# Side chains at the interface of a GreA minibinder

An arginine on a surface loop of GreA, a transcription elongation factor from Chloroflexota, stands out in a site that also offers acidic side chains and hydrophobic patches. Here, variants of a 64-residue helical binder are compared at that site, each made from the running best and judged against it. All structures and effects are predictions from modelling, with no experiment behind them.

Target sequence: MPDNTVHYLTPQGYQELQEKLHHLRTVRRQEIAERLHLAMSEGGDLAENAEYEDAKNEQAFLEGEIMRLEDILSTAEIIEDNAPKDSVSLGNRVTLREVGVKDTEVYHLVGPAEANPRVGRISHQSPLGQALMGKQVGERVVVKAPDGEIEFEVLAID

Starting binder: GPSPLEAVFRRVMRRLGDRADGMTPDELRDEFMAMVYIDYDDDSDEEREAAERDFAALLARANQ

Predicted structure:
């Protein structure tokens, strides 16, 4: 169990989560507190106040997110950019090409907490990330998708 | 090269081929999001919603 509580983050990912946590603790917390105060000032039974219930739900989501980020950051382990590049591992940037296609794709393999596939950061726990772990340049990687399998070739590890 | 989501969009459209011509935007979105899933964890809802917003922009550009 203890070795399953570690969250691996790049230095940039750590900083981004710290900034997000700070924003939630300060700006968002205050905004929701004000929303709750306003809803309570409308009078009546709070149990039947829709605005109060909406604000309470948002508060619960906020406090849950704060707790999640606090846990991640408190157990974080920083991935330095000095890992070996002879096989795919966490922190590497991997260049792929789908078999039969000439375009290439570049992915930065990171931990789940900083994953953002929109910008090319994929989790090592995602289907593609799991398939890539341990592979070497020149190897083919098969990933299951809903409409069949996709085959990639590893072109570079950086 | 193309952005990661552009690459996924192109992959989806290649795999659909002529079928895409008969699909609604909602159906195309569902196919795209299924392909995006291979890049995401099970509990990445916020990131998936952001990708879904990017799909609308990608589709709009493809229809120009």
């Amino acid at each position: 169990m203890p070795d399953n509580t570690v969250h691996y983050l790049t230095p940039q990912g750590y900083q981004e989560l710290q900034e997000k946590l700070h924003h939630l603790r300060t700006v968002r917390r205050q905004e929701i507190a004000e929303r709750l105060h306003l809803a309570m000032s409308e009078g009546g039974d709070l149990a039947e106040n829709a605005e109060y219930e909406d604000a309470k739900n948002e508060q619960a989501f906020l406090e849950g997110e704060i707790m999640r980020l606090e846990d991640i950051l408190s157990t974080a382990e920083i991935i330095e950019d000095n890992a070996p590049k002879d096989s795919v591992s966490l922190g590497n940037r991997v260049t792929l090409r789908e078999v039969g296609v000439k375009d290439t794709e570049v992915y930065h393999l990171v931990g789940p907490a900083e994953a953002n596939p929109r910008v090319g950061r994929i989790s090592h726990q995602s289907p593609l990330g799991q398939a890539l772990m341990g592979k070497q340049v020149g190897e083919r990687v098969v990933v299951k998708a809903p409409d069949g399998e996709i085959e990639f070739e590893v072109l570079a590890i950086d | 090269g193309p952005s990661p989501l552009e690459a996924v969009f192109r992959r989806v459209m290649r795999r659909l081929g002529d079928r895409a011509d008969g699909m609604t935007p909602d159906e195309l979105r569902d196919e795209f999001m299924a392909m995006v899933y291979i890049d995401y964890d099970d509990d990445s809802d916020e990131e998936r919603e952001a990708a879904e917003r990017d799909f609308a922009a990608l589709l709009a550009r493809a229809n120009q």

That arginine, target R118, touches binder L5 and A50 and forms a salt bridge with binder D54. Arginines on the binder's first helix face target E98, D103, E105 and D147.

## The acidic patch and helices 1 and 3

Step 1: What does R14->Y do in helix 1?

Result: Computed binding goes down. Binder R14 forms a salt bridge with target E98 and rests against V101, whereas the tyrosine variant has no reliable placement. Losing the positive charge is a likely cause.

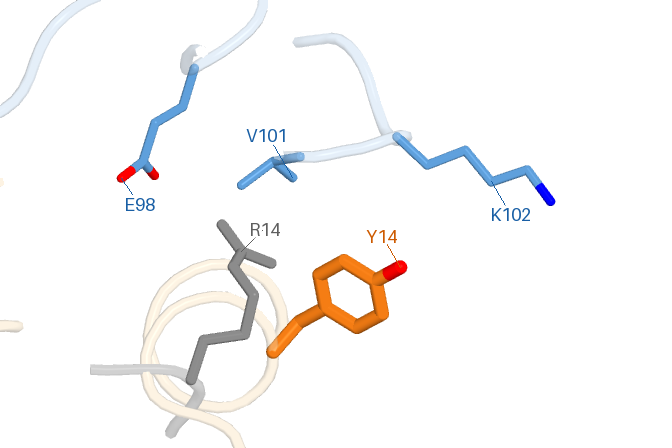
R14->Y near target E98, V101 and K102, with the old side chain gray, the new one orange and target residues blue. Here and below, any dashes link polar atoms that lie close in one sampled model; a bond that most other predictions lack is treated as absent in the text.

Step 2: How does I38->P fare in helix 3?

Result: It is predicted to impair binding. Binder I38 only grazes target S126, yet with proline the binding mode becomes uncertain. Proline lacks a backbone NH and may distort the helix.

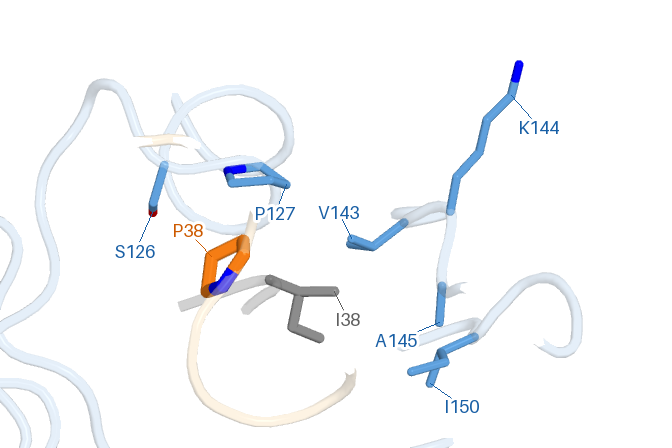
I38->P beside target S126, P127 and A145.

Step 3: What follows from R11->E in helix 1 with A50->V in helix 4?

Result: The pair is computed to be unfavorable. Binder R11 makes a salt bridge to target E105 and lies against F152, while binder A50 touches target R118. The variant cannot be placed with confidence. Glutamate may be repelled by the acidic patch, but the two effects are not separated.

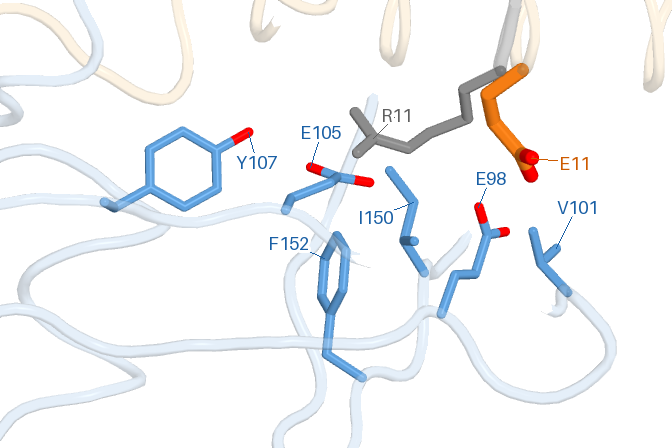
R11->E with target E98, E105 and F152.

Step 4: What about R15->F in helix 1 with Y40->F in helix 3?

Result: Together they are expected to reduce affinity, and no dependable complex emerges. Binder R15 pairs with target E98 and D147, hydrogen-bonds to the E149 backbone and touches I150; binder Y40 has no lasting contact. Phenylalanine cannot supply arginine's polar interactions, which may account for the loss.

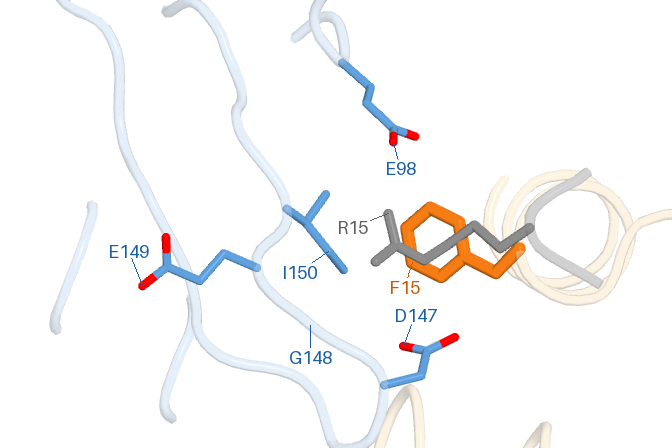
R15->F among target E98, D147, E149 and I150.

Step 5: How does the aromatic mutation I38->F compare?

Result: Predicted binding is about the same. Where isoleucine brushes target S126, phenylalanine reaches target P127, V143, K144, A145 and P146. The wider contact brings no evident benefit, and the mutation is not kept.

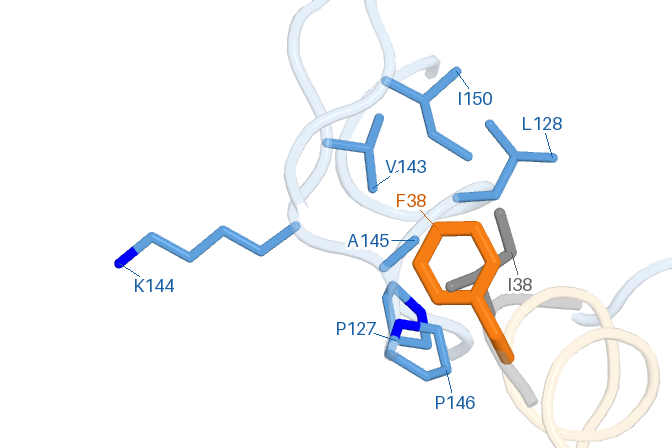
I38->F beside target P127, V143, K144, A145 and P146.

Step 6: Does Y40->R, which adds a charge to helix 3, matter?

Result: The mutation is computed to be roughly neutral and is set aside. Neither side chain holds a steady contact with the target here.

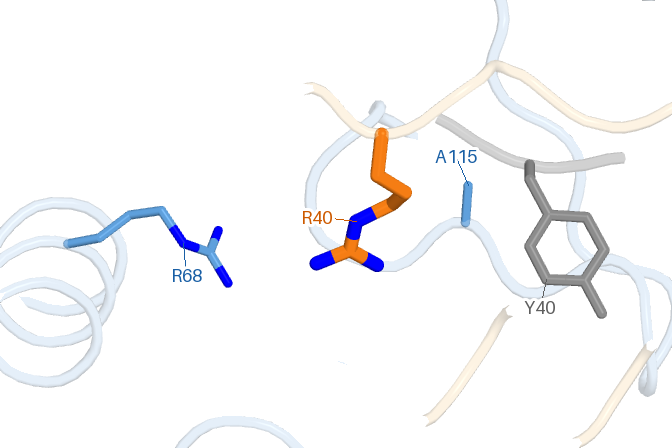
Y40->R with target R68 and A115.

## Helix 1, the connecting loop and neighboring positions

Step 7: What happens with R11->M and, in the loop after helix 3, D41->Y?

Result: Computed binding falls, leaving no trustworthy bound arrangement. Methionine is long and flexible but cannot replace arginine's salt bridge to target E105. Binder D41 has no regular partner on the target, though changing it could affect the loop.

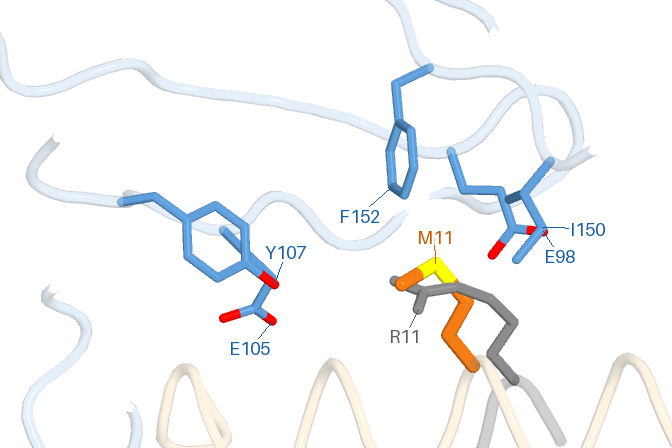
R11->M near target E105, Y107 and F152.

Step 8: What is the effect of P4->L at the start of helix 1?

Result: It is expected to reduce affinity. Binder P4 sits against target V119 and G120, and the leucine variant's position is unresolved. The compact, rigid ring may suit this close approach better.

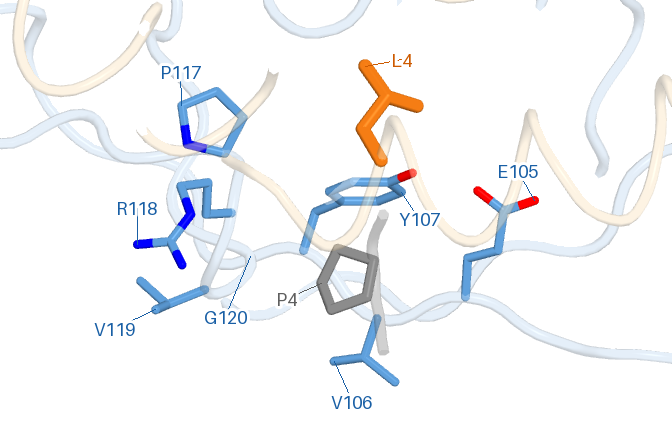
P4->L beside target V119 and G120.

Step 9: How do two leucines, R11->L and D41->L, perform?

Result: They are predicted to impair binding, with no clear docking geometry. Leucine might preserve some of the packing between binder R11 and target F152, but not the charge pairing with target E105. The loop mutation's share is unknown.

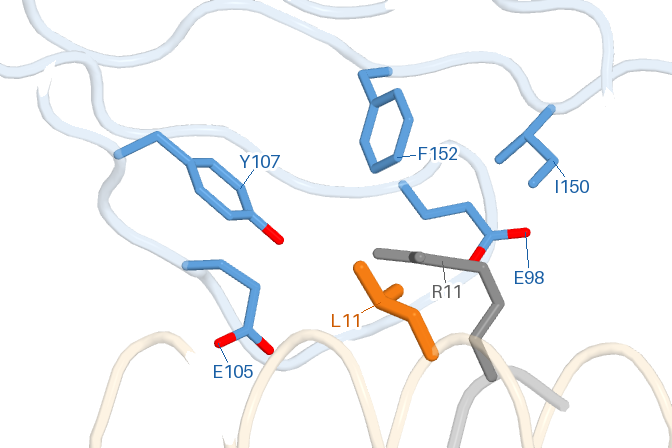
R11->L with target E98, E105 and F152.

Step 10: What does shortening a side chain with I38->V do?

Result: Computed binding holds about level, so isoleucine stays. Valine lies against target Q125 and S126, replacing a faint touch on S126. This binder position appears to tolerate different hydrophobic sizes, though not proline's backbone constraint.

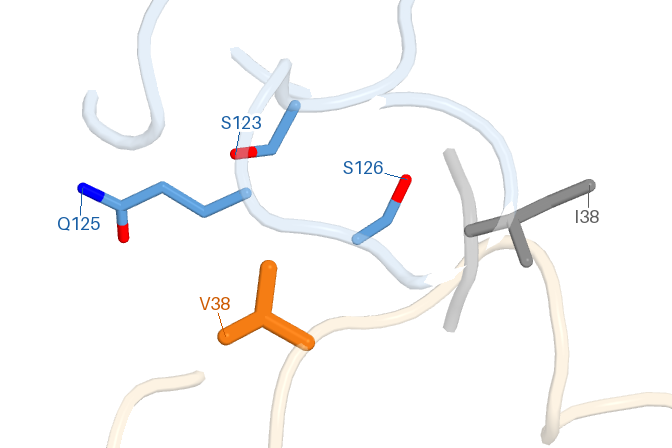
I38->V near target S123, Q125 and S126.

Step 11: What comes of R11->H with D54->Y in helix 4?

Result: The combination is computed to be unfavorable, and the start remains the running best. The original residues form salt bridges with target E105 and R118, respectively; the variant's contacts cannot be assigned reliably. Mostly neutral histidine and uncharged tyrosine would give up both pairings, and either loss could matter.

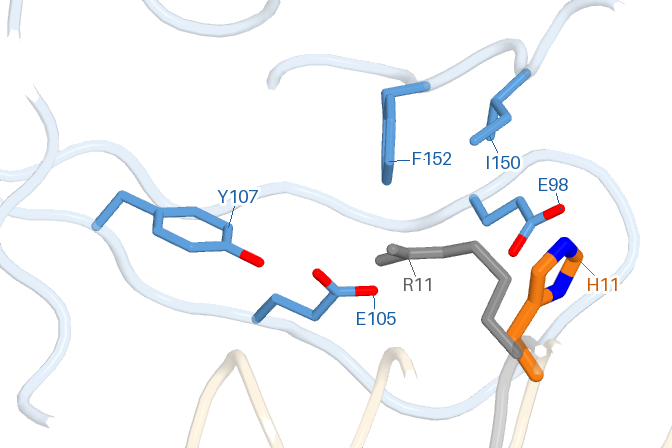
R11->H beside target E105, Y107 and F152.

Step 12: How do R14->F in helix 1 and M35->F in helix 3 fare?

Result: Predicted binding goes down, without a convincing model of the complex. Binder R14 pairs with target E98, and binder M35 nestles against target A145 and I150. Charge loss would fit step 1 as well, although the stiffer ring at position 35 may contribute.

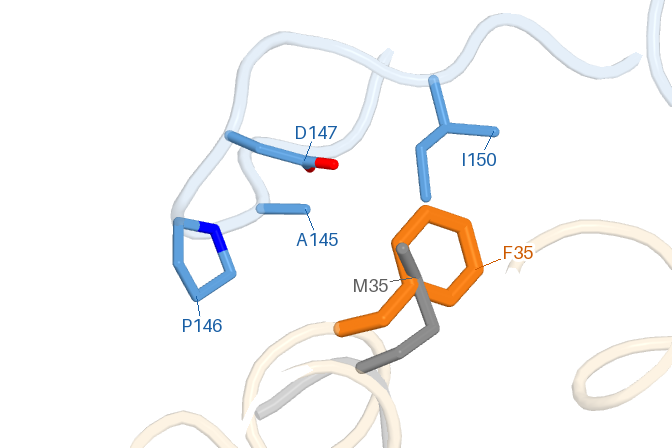
M35->F among target A145, P146 and I150.

## The surface around target P117, Y107 and L128

Step 13: What do D43->I in the loop and E49->R in helix 4 bring?

Result: The pair is predicted to improve binding and becomes the running best. Binder D43 has no consistent contact, whereas I43 meets target P117, a suitable nonpolar partner. Position 49 makes no steady contact in either form, but its charge reversal could still count, so neither mutation takes sole credit.

Elsewhere, binder R11 gains a hydrogen bond to target Y107, and binder D39 gains a backbone hydrogen bond to target S126 and packing against L128. Binder E31 no longer sits near the like-charged target D147, while binder A34 and M35 lose touch with target P146 and A145, respectively.

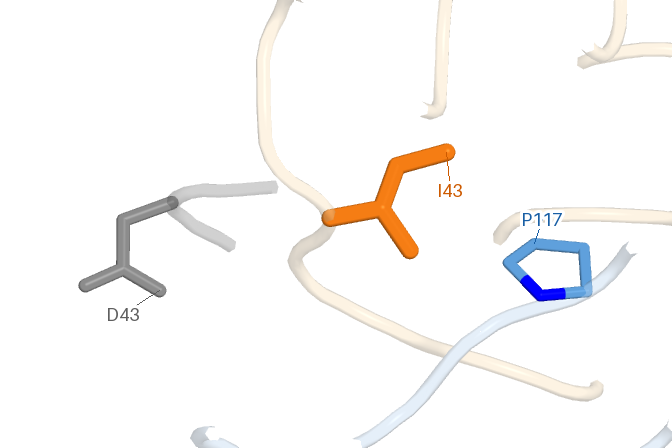
D43->I next to target P117.

Step 14: How does D39->I in helix 3 compare?

Result: Computed binding goes up sharply, and the mutation is carried forward. Aspartate hydrogen-bonds to target Y107 and touches L128. Isoleucine packs against both and retains the backbone hydrogen bond to target S126. It probably avoids the cost of burying a charge among hydrophobic neighbors.

Binder P2 and E47 also pick up contacts with target D103 and N116, and binder R15 trades its salt bridge with target E98 for a hydrogen bond to the target G148 backbone. Hydrogen bonds from binder R11 to target Y107 and binder I38 to target L128 are lost.

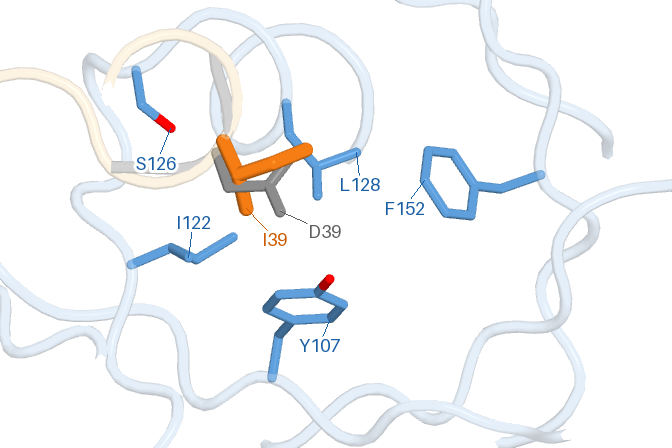
D39->I among target Y107, S126 and L128.

Step 15: What does removing a loop side chain with D41->G do?

Result: It is expected to enhance affinity, giving a new running best. Binder D41 by now rests on target S126 and P127; glycine just skims S126. Backbone hydrogen bonds form from binder I38 and Y40 to target L128 and S123, and binder Y37 meets target P127, although binder P2, P4 and L5 shed contacts. Glycine's flexibility may let the end of helix 3 settle against the target.

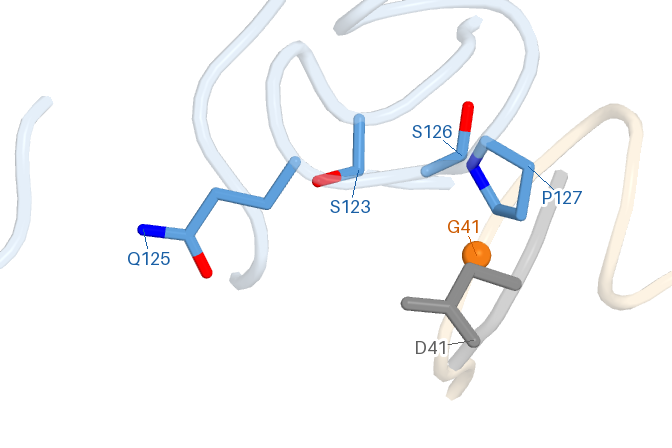
D41->G near target S123, S126 and P127.

Step 16: What about A7->I in helix 1 with E52->T in helix 4?

Result: Modelled binding is essentially unchanged, and neither is kept. Isoleucine contacts target E105 more fully than alanine does, but a charged partner may offer it little. Binder position 52 has no persistent contact either way.

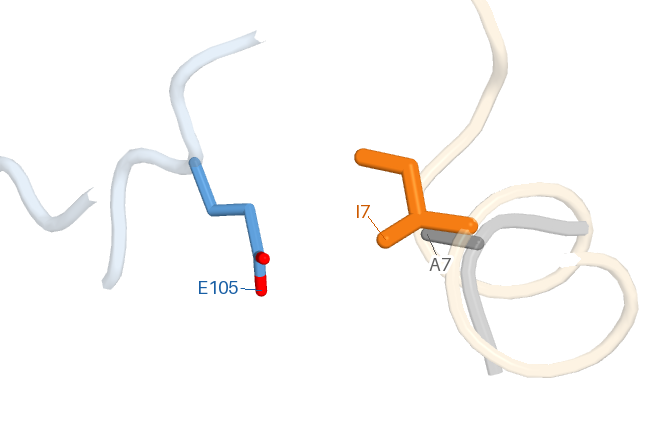
A7->I beside target E105.

Step 17: How does I43->V in the loop fare?

Result: Expected affinity stays much the same, and the running best keeps isoleucine. Both side chains cover target A115 and P117, suggesting that either is large enough. Binder L5 regains contact with target R118 to no clear effect.

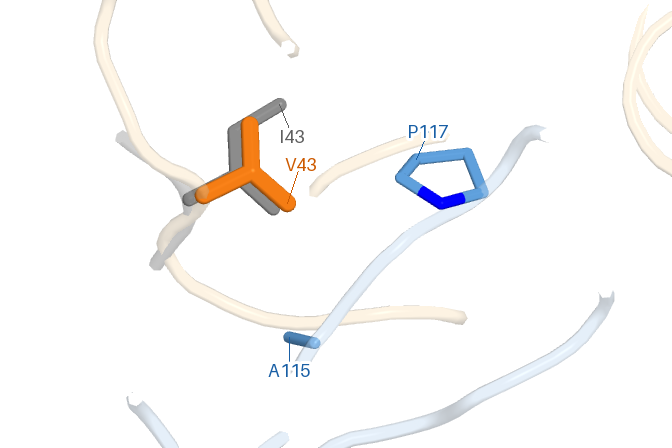
I43->V with target A115 and P117.

## The whole interface

The overall best comes from step 15. It carries D39->I, D41->G, D43->I and E49->R, has a confidently modelled interface, and is predicted to bind far better than the start.

Final binder: GPSPLEAVFRRVMRRLGDRADGMTPDELRDEFMAMVYIIYGDISDEERRAAERDFAALLARANQ

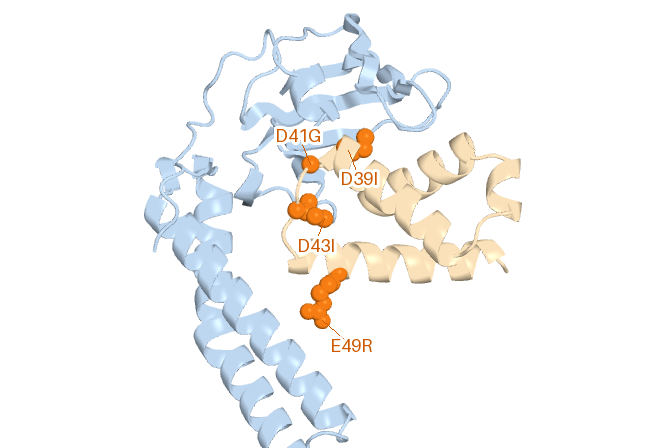
The final complex, with the target pale blue, the binder pale orange and side chains that differ from the start as orange spheres.

What does this target want from a binder?

The predictions favor a positive face on helix 1, where binder R10, R11, R14 and R15 pair with the target's acidic patch. Among these, only R14 is changed alone; the evidence for R11 and R15 comes from paired mutations, and R10 is never varied.

They also favor isoleucine at binder position 39 against target Y107 and L128, glycine at binder position 41, and isoleucine or valine at binder position 43 over target A115 and P117. In the final model, binder Y40 lies among target Y107, P117 and I122, while binder E46, E47 and R49 form salt bridges with target K20, R118 and E58, respectively.

The predictions argue against stripping arginines from helix 1, replacing binder P4 with leucine, putting proline at 38, or leaving aspartate at 39 or 41.